# Swapping residues in a nanobody against a Sphingomonas protein

The target is a transglutaminase-like superfamily protein from an unclassified Sphingomonas, possibly a single domain of it.

Target sequence: MRRATTALTMGPLRQALVIEAAASLLAARLRLRLQPFGRIMAGLGRFVPPTPVDAPLPVDLVRRRRIAQVRWAIEVAAPLMPFRAVCLQRSLAGRAMLARRGIDAILHFGGTVNAGAPDGEHAWLTADGIGVAGYPIDPATVEIGRIVPPGWP

Starting nanobody, numbered sequentially along the chain: DVQLVESGGGLVQAGGSLRVSCAASGRTLDIVAMGWFRQAPGKEREFVAAINVFFGITYYADSVKGRFTISRDSAKNTVYLQMNSLKPEDTAVYYCAARSGFPGLGPLVAGKVDYWGQGTQVTVSS

Computed backbone of the complex, before any changes:
């Protein structure tokens, strides 16, 4: 309940970010319940294999701050939701928030190499190489693919 | 709902090859993984191979690695199992399996299979 109290006493700008994140988390949950999974995934972008090394990106402090705000807002909002916000829901919410800010993000999918663990699958989101949602990641996770925006190479 | 129809089973001599296929119809956009299980008489149903629909990642049982290849034709919603270097112990009913819904991005586990086909018999004679 400390996070709920903090959310209610923070300034209006931070309250707006948390409300946006909560709405985005709810929207992600509703899409996953109401639409076929394949339709949701096809609408997100292009499926590509993981790259061995990501290309370096220029440092942009304003973009980094916006990415950090989205990450923070999701971290604050997720425990306040009346449902369990799992890694894919958090990643979809973060992607939507970043898209509204003109920031493209990469949605990653992975799994454990050791078959037999329940739900060894994990999703996470990055923007400009920065983790946004779905962290921490189990070190045993192997990335199996990613969804990049449609215009990306 | 999803319907799975297997075809291509039959009798083949040891060392030979056979390709079985499984066509999916209905709500196929819900499918996240497809694959094959087999059941020999008097034995438990066992995993053979699976393919992830989105990324094309394949999984194989140790007993078939290097001999069997799973592939998918997304336009036809059909998966294939190419079985090479067949052995008499490969004799079984081969069942197509599909997993739907979220999250579905891993090896197929029998308890998490949402749809089964009726099966197709593969018999390998010595």
């Amino acid at each position: 309940m400390r996070r709920a109290t903090t959310a209610l006493t923070m300034g209006p700008l931070r309250q707006a970010l948390v409300i946006e994140a909560a709405a985005s988390l709810l929207a992600a949950r509703l899409r996953l319940r109401l639409q076929p999974f394949g339709r949701i995934m096809a609408g997100l972008g292009r499926f590509v294999p993981p790259t061995p090394v990501d290309a370096p990106l220029p440092v942009d402090l304003v973009r980094r701050r916006r990415i950090a705000q989205v990450r923070w807002a999701i971290e604050v909002a997720a425990p306040l939701m009346p449902f369990r916000a799992v890694c894919l829901q958090r990643s979809l919410a973060g992607r939507a928030m970043l898209a509204r800010r003109g920031i493209d993000a990469i949605l990653h999918f992975g799994g454990t190499v050791n078959a037999g663990a329940p739900d060894g699958e994990h999703a996470w989101l990055t923007a400009d190489g920065i983790g946004v949602a779905g962290y921490p990641i189990d070190p045993a996770t192997v990335e199996i693919g990613r969804i990049v925006p449609p215009g990306w190479p | 709902d999803v319907q799975l129809v297997e075809s291509g089973g039959g009798l083949v001599q040891a060392g030979g090859s056979l390709r079985v296929s499984c066509a999916a119809s209905g709500r196929t956009l819900d499918i996240v993984a497809m694959g094959w299980f087999r059941q020999a008489p008097g034995k438990e149903r066992e995993f053979v191979a699976a393919i992830n629909v989105f990324f094309g990642i394949t999984y194989y049982a140790d007993s078939v690695k290097g001999r069997f290849t799973i592939s998918r034709d997304s336009a036809k919603n059909t998966v294939y199992l190419q079985m090479n270097s067949l052995k008499p112990e490969d004799t079984a009913v081969y069942y197509c399996a599909a997993r739907s819904g979220f999250p579905g991005l891993g090896p197929l586990v029998a308890g998490k299979v949402d749809y089964w086909g009726q099966g197709t018999q593969v018999t390998v004679s010595s």

All structures and outcomes here are computed rather than measured, so real binding may differ.

Trial 1. What do Asp30Ile in CDR1 and Phe102Arg and Gly106Leu in CDR3 do to the starting nanobody? Prediction: a large loss. Originally, Asp30 grazes target Pro36 and Phe37, Phe102 rests on target Leu88, and Gly106 has no stable partner. The variant cannot be placed reliably, and no single swap can be blamed. The starting design remains the reference.

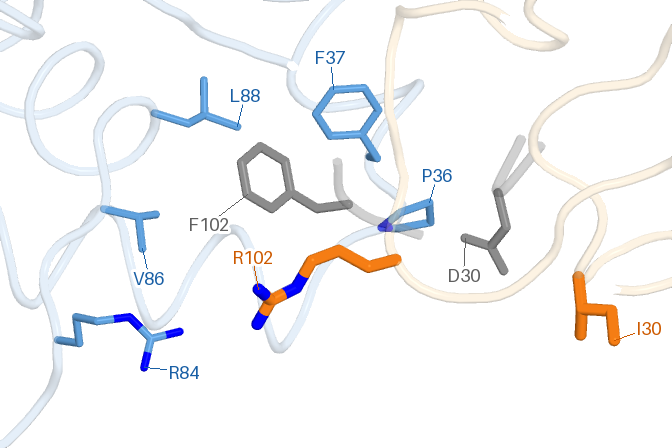
Phe102Arg and Asp30Ile near target Pro36, Phe37 and Leu88, with old side chains gray, new ones orange and target residues blue. Only one of the repeated predictions is pictured each time, with dashes for its possible hydrogen bonds; some don't hold up in repeat predictions, and the text doesn't count them.

Trial 2. How does Phe55His fare in CDR2? Prediction: binding is reduced. Phe55 lies against the target's Phe47, Phe109 and the Ile144 to Arg146 strand, while the histidine variant finds no dependable pose. A smaller, more polar ring probably suits this largely hydrophobic patch less well. The reference stays.

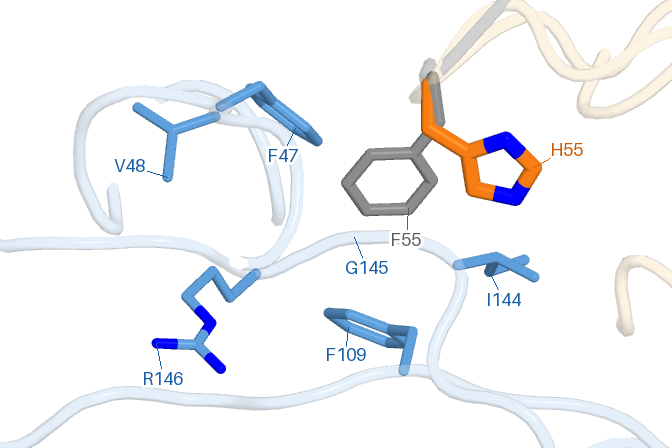
Phe55His laid onto the earlier pose, with target Phe47, Phe109, Ile144 and Arg146.

Trial 3. What follows from Gly104Asn in CDR3? Prediction: inferior by the score. The backbone of Gly104 hydrogen-bonds to target Glu121, but with asparagine the binder's placement becomes uncertain. This version of the loop may need glycine's flexibility or small size, and Gly104 is retained.

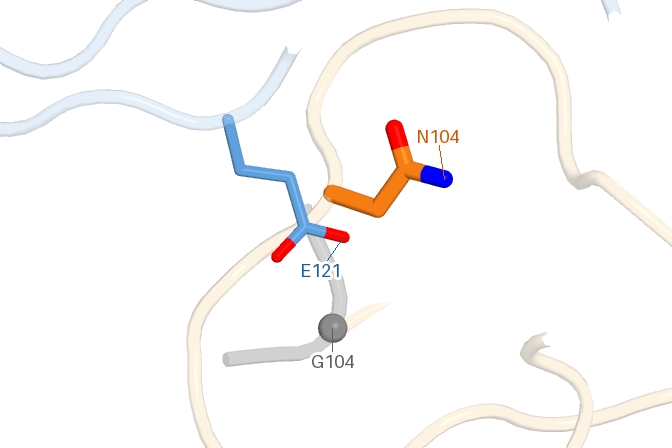
Gly104Asn beside target Glu121.

Trial 4. What about Ile57Val in CDR2 with Pro107Trp in CDR3? Prediction: a gain, and both swaps enter the reference. Residue 57 brushes target Ile144 before and after. Pro107 has no lasting contact, whereas in a shifted pose Trp107 lies against target Gly110 to Thr112, Pro118, Glu121 and Ile144, and hydrogen-bonds to the backbone of target Thr112 and Gly120. Tryptophan's broad ring and hydrogen-bond donor offer a plausible explanation, though neither swap is tested alone.

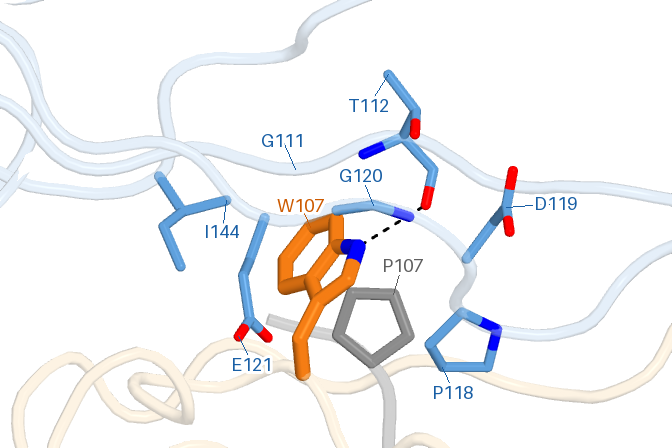
Pro107Trp with target Thr112, Pro118, Gly120, Glu121 and Ile144, the old binder laid onto the new pose.

Trial 5. How does CDR3 respond to Pro103Leu and Leu105Asp? Prediction: affinity is higher. Pro103 leans on target Glu121 and Leu105 on target Phe109; after the swaps, both positions hydrogen-bond to that glutamate through their backbones. Removing proline frees a backbone NH, which may help. The pose moves, bringing binder Tyr59 onto target Val113 while Trp107 lets go of target Gly111 and Gly120. Both swaps are kept.

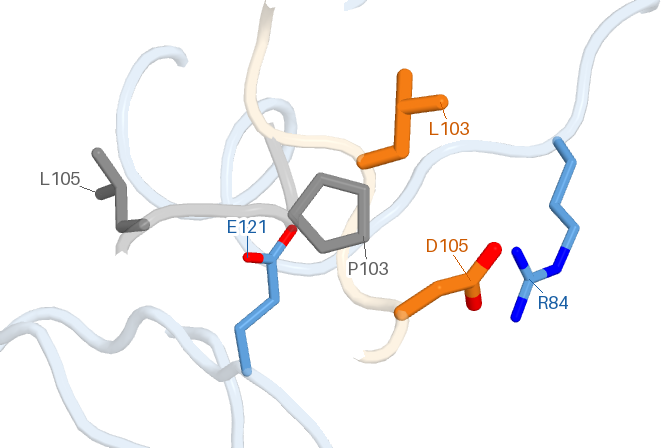
Leu105Asp and Pro103Leu near target Arg84 and Glu121, the old binder laid onto the new pose.

Trial 6. What happens with Asp105Leu and Leu108Pro, both in CDR3? Prediction: a loss, so the reference holds. Leu105 still has a backbone hydrogen bond to target Glu121 and adds packing on that residue and target Phe37 and Phe109. However, binder Trp107 no longer packs on the glutamate, and position 108 gives up a faint touch on target Pro118. Extra hydrophobic contact at one position may come at a neighbor's expense.

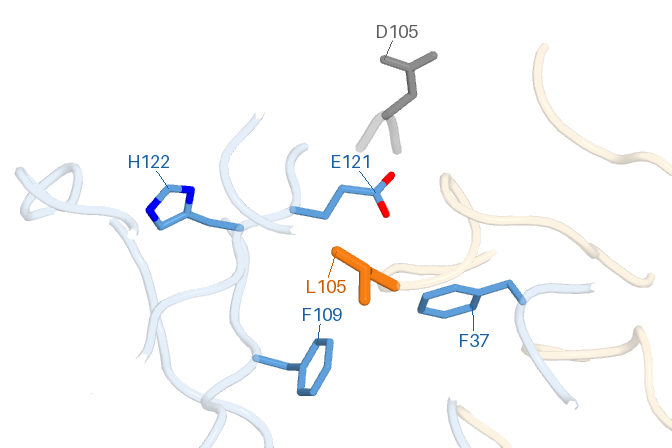
Asp105Leu with target Phe37, Phe109, Glu121 and His122, the old binder laid onto the new pose.

Trial 7. Where do Asp30Asn in CDR1 and Phe55Gln in CDR2 take the design? Prediction: binding is sharply reduced. In the reference, Asp30 sits on target Pro36 and hydrogen-bonds to the backbone of target Phe37, while Phe55 covers its hydrophobic patch. No reliable pose emerges for the variant. Trading a phenyl ring for a polar amide is a likely cause, although Asn30 may contribute. Neither is kept.

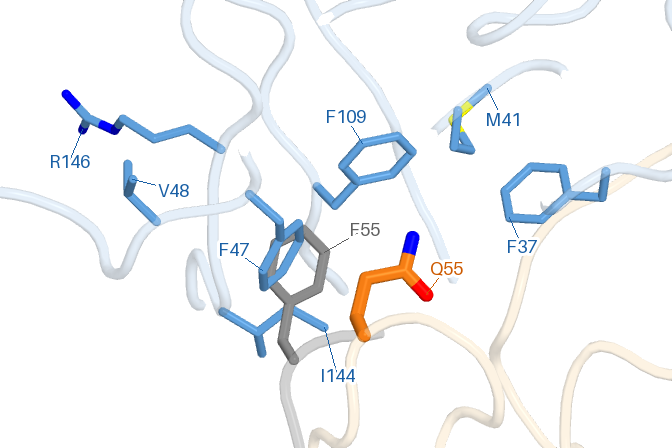
Phe55Gln among target Phe47, Phe109, Ile144 and Arg146.

Trial 8. What comes of Arg99Tyr and Phe102Tyr in CDR3? Prediction: far inferior by the score. Arg99 forms a salt bridge with target Glu121, and Phe102 nestles among target Phe37, Leu88, Phe109 and Glu121 to Ala123. The variant has no trustworthy placement. Tyrosine cannot replace arginine's charge, and an added hydroxyl at 102 may fit poorly, but the two effects cannot be separated. The reference stands.

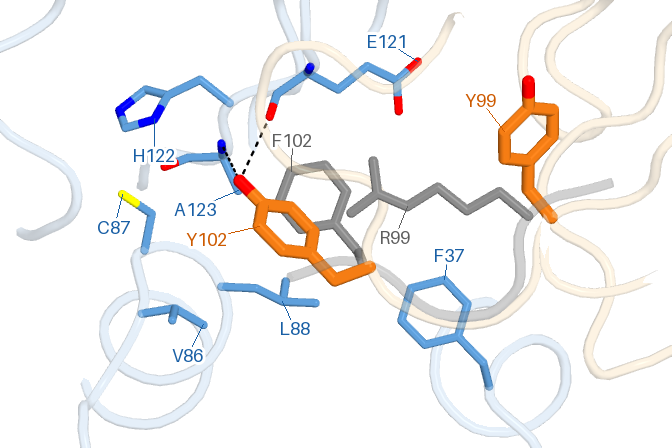
Phe102Tyr and Arg99Tyr with target Phe37, Leu88, Glu121 and His122.

Trial 9. How do Asp30Asn and Asp105Leu behave as a pair? Prediction: affinity is lower, and both are dropped. Asn30 keeps the hydrogen bond to target Phe37 but leaves target Pro36. Leu105 packs on target Phe109 and Glu121 to Ala123, still hydrogen-bonding through its backbone. As the pose shifts, binder Trp107 gains contacts, but binder Leu29 loses its backbone bond to target Gly38, and Phe102 trades target Phe37 and Leu88 for Leu32. Leu105 now features in two losses, which suggests this loop prefers aspartate.

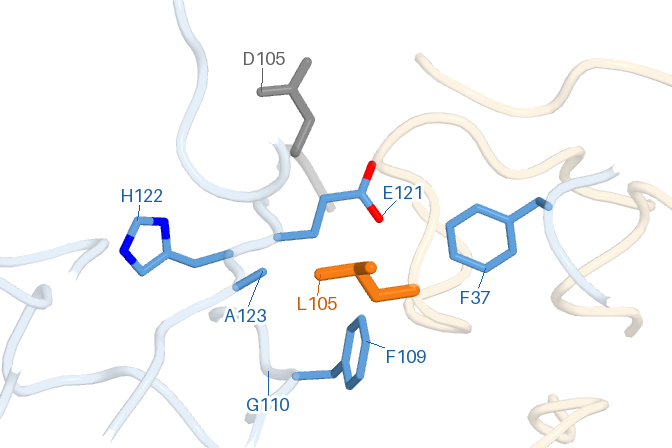
Asp105Leu with target Phe109, Glu121, His122 and Ala123, the old binder laid onto the new pose.

Trial 10. What is the effect of Phe102Lys, Leu108Pro and Ala110Pro in CDR3? Prediction: binding is improved, making this the new reference. Previously unengaged, position 110 now packs on target Pro118, while position 108 moves its light touch from that proline to target Glu121. Lys102 holds none of phenylalanine's contacts steadily, and binder Asp30 slips off target Pro36. The contacts do not readily explain the gain, though the prolines may stiffen the loop in a useful shape.

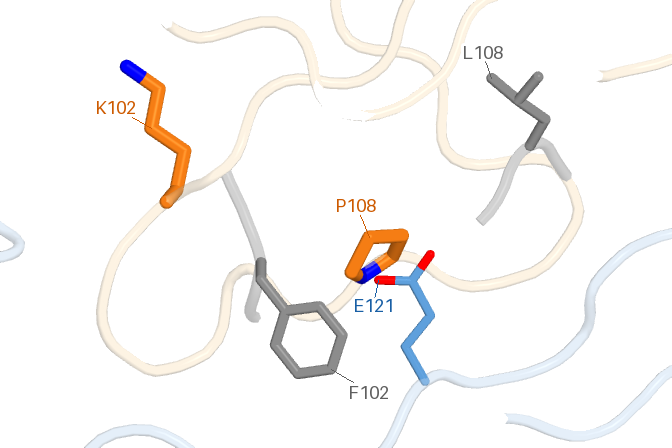
Phe102Lys and Leu108Pro with target Glu121, the old binder laid onto the new pose.

Trial 11. What do Gly104Gln and Pro108Leu bring to CDR3? Prediction: binding is essentially unchanged. Gly104 has no regular partner by now, and glutamine reaches target Val86. Position 108 exchanges a glancing contact with target Glu121 for one with Pro118. Both positions seem to have some latitude in this version of the loop, and the reference stays.

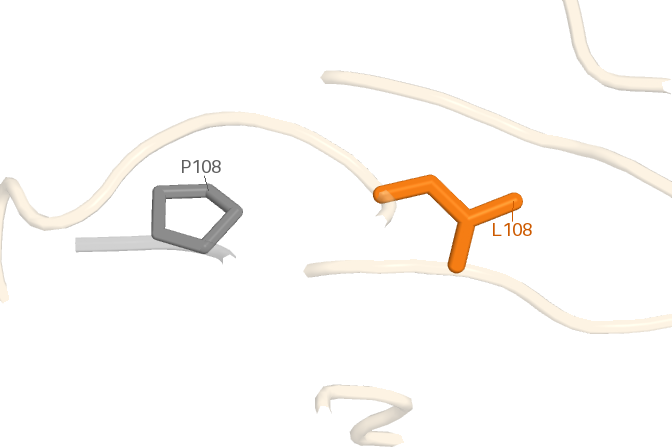
Pro108Leu, the old binder laid onto the new pose, with no target residue close enough to draw.

Trial 12. How does Phe55His in CDR2 combine with Gly104Ile in CDR3? Prediction: a large loss, and neither is adopted. His55 retains only target Phe47 from phenylalanine's patch, and Ile104 just skims target Val86 where glycine had no steady contact. Binder Leu29, Asp30 and Phe54 lose contacts with target Phe37 and Gly38. New packing by Phe54 on target Ile147 and binder Asp62 on target Ala115 apparently cannot compensate. Given trial 2, histidine is the likelier cause.

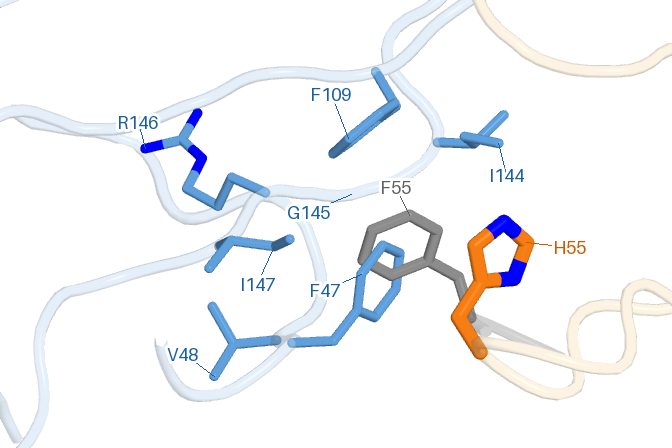
Phe55His with target Phe47, Phe109, Ile144 and Arg146.

Trial 13. What does Leu103Ile do by itself in CDR3? Prediction: superior by the score, so it joins the reference. Neither side chain has a steady contact with the target, although binder Asn52 now packs on target Ile144. The benefit is presumably indirect, perhaps because isoleucine branches close to the backbone and restricts the loop's shape.

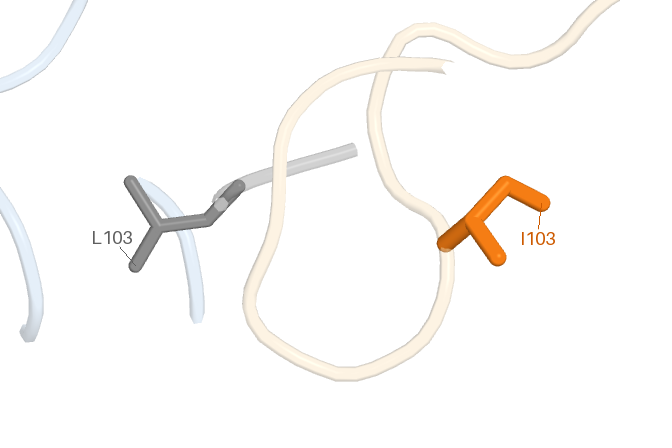
Leu103Ile, the old binder laid onto the new pose, with no target residue near enough to show.

Trial 14. What results from Ala50Ser in CDR2 and Val109Phe in CDR3? Prediction: affinity is lower. Ala50 packs on target Pro118, which serine only grazes, and the binder's framework Phe47 loses target Gly116. Binder position 109 makes no lasting contact in either form. A hydroxyl may suit the nonpolar proline ring less than a plain methyl does, though the bulkier residue 109 could also disturb the loop. Both swaps are discarded.

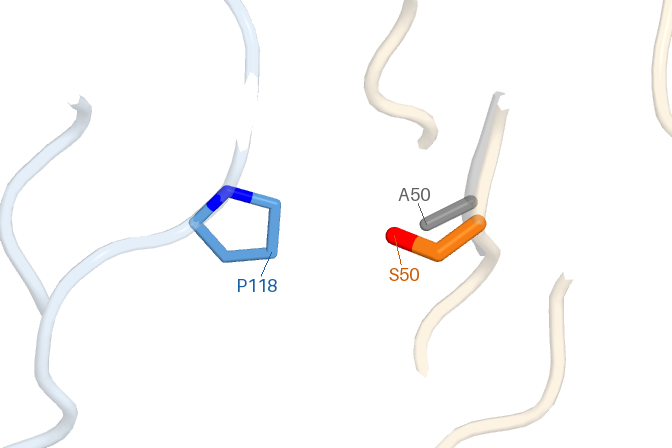
Ala50Ser next to target Pro118.

Trial 15. How do Val57Ala in CDR2 and Arg99Leu in CDR3 fare? Prediction: binding is reduced, leaving the reference in place. Alanine still packs on target Ile144, as valine does, but leucine forfeits the salt bridge to target Glu121. Binder Lys102, which in this reference reaches target Gln35 and Phe37, loses both, and binder Gly111 loses its backbone bond to target Asp119. Arg99 may therefore help hold the wider loop in position.

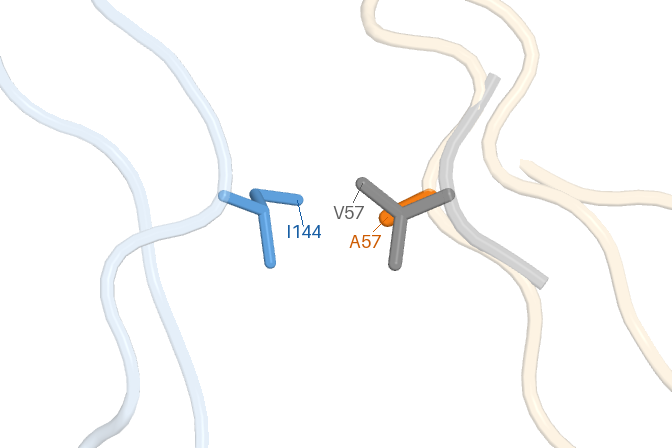
Val57Ala beside target Ile144.

Trial 16. What happens with Phe55Leu alone in CDR2? Prediction: affinity is much lower. Leucine touches target Phe47 and Val48 but leaves target Phe109 and the Ile144 to Arg146 strand. Binder Asn52, Phe54 and Lys102 also lose contacts. Hydrophobicity alone seems insufficient here, since the patch appears to need the reach and flat face of a phenyl ring. Phe55 stays.

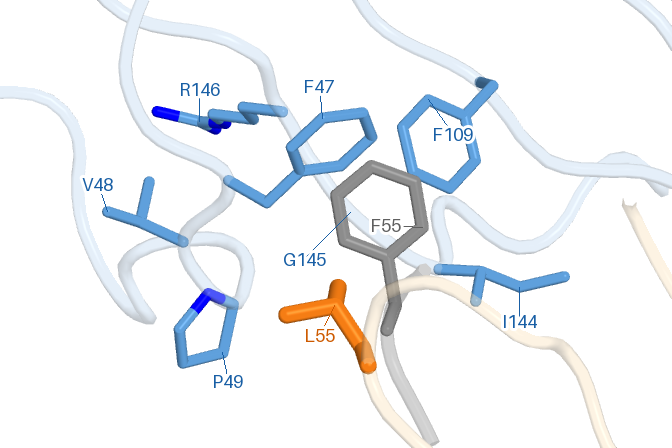
Phe55Leu with target Phe47, Val48, Phe109 and Ile144.

Trial 17. What about Tyr59Phe in CDR2 together with Arg99Leu and Lys102Thr in CDR3? Prediction: far inferior by the score, so none is kept. Phe59 preserves tyrosine's packing on target Val113 and Pro118, but Leu99 again lacks the salt bridge. Thr102 loses lysine's hydrogen bonds to the backbone of target Leu32 and Gln35, along with its packing on target Arg33 and Phe37. The pose shifts, and binder Phe47, Asn52 and Trp107 shed contacts. Removing the two long, positive side chains is the likeliest explanation.

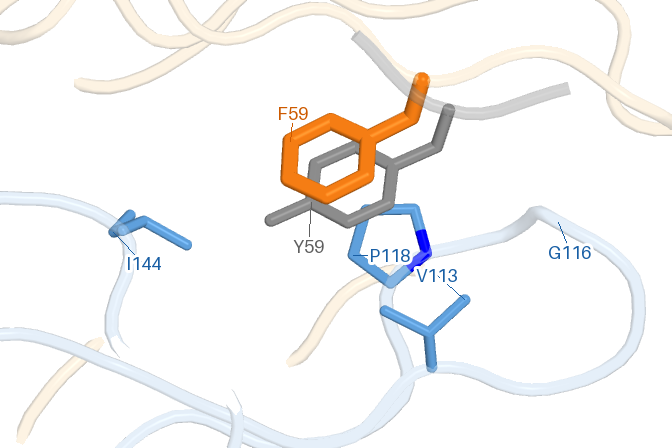
Tyr59Phe with target Val113, Gly116, Pro118 and Ile144.

Trial 18. How does Phe54Gly affect CDR2's fit? Prediction: a large loss. Phe54 packs against target Phe37, Gly38, Met41 and Phe47, whereas glycine only brushes Gly38. The binder shifts, its Lys102 and Trp107 come off target Phe37, and its framework Phe47 leaves target Gly116. The ring seems to brace contacts well beyond its own, and it is retained.

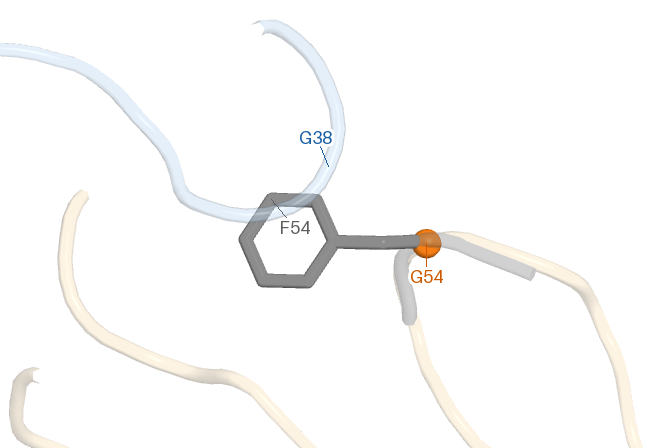
Phe54Gly near target Gly38, the old binder laid onto the new pose.

The best design overall comes from trial 13. It carries Ile57Val, Phe102Lys, Pro103Ile, Leu105Asp, Pro107Trp, Leu108Pro and Ala110Pro. Its interface is modelled with confidence, and its predicted binding is greatly improved over the start.

Final sequence: DVQLVESGGGLVQAGGSLRVSCAASGRTLDIVAMGWFRQAPGKEREFVAAINVFFGVTYYADSVKGRFTISRDSAKNTVYLQMNSLKPEDTAVYYCAARSGKIGDGWPVPGKVDYWGQGTQVTVSS

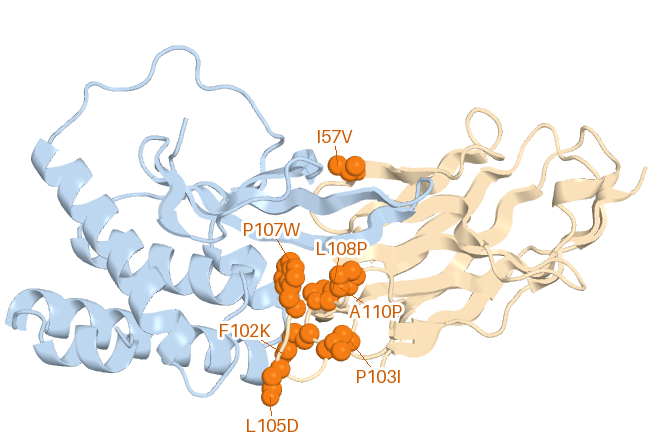
The whole final complex, with the target pale blue, the binder pale orange and side chains that differ from the start as orange spheres.

For this target, the predictions most clearly favor a pair of phenylalanines in CDR2. Phe54 covers the target helix around Phe37 and Met41, while Phe55 spans target Phe47, Phe109 and the Ile144 strand. Around them, small nonpolar Ala50, aromatic Tyr59 and framework Phe47 meet target Pro118. CDR1 adds hydrogen bonds from Leu29 and Asp30 to the backbone of target Gly38 and Phe37.

In CDR3, the predictions favor a large aromatic residue flanked by well-placed charges, though this evidence comes from combined swaps. In the final model, Trp107 packs on target Phe37, Cys87, Leu88, Phe109 and Glu121. Arg99 pairs with target Glu121, Asp105 pairs with target Arg29, and Lys102 reaches the backbone of target Leu32 and Gln35. Isoleucine is preferred to leucine at binder position 103 despite making no steady contact.

The predictions argue against replacing Phe55 with a polar or aliphatic residue, or stripping the ring from Phe54. With less certainty, they also discourage removing the charges at binder positions 99 and 105, or shortening Lys102.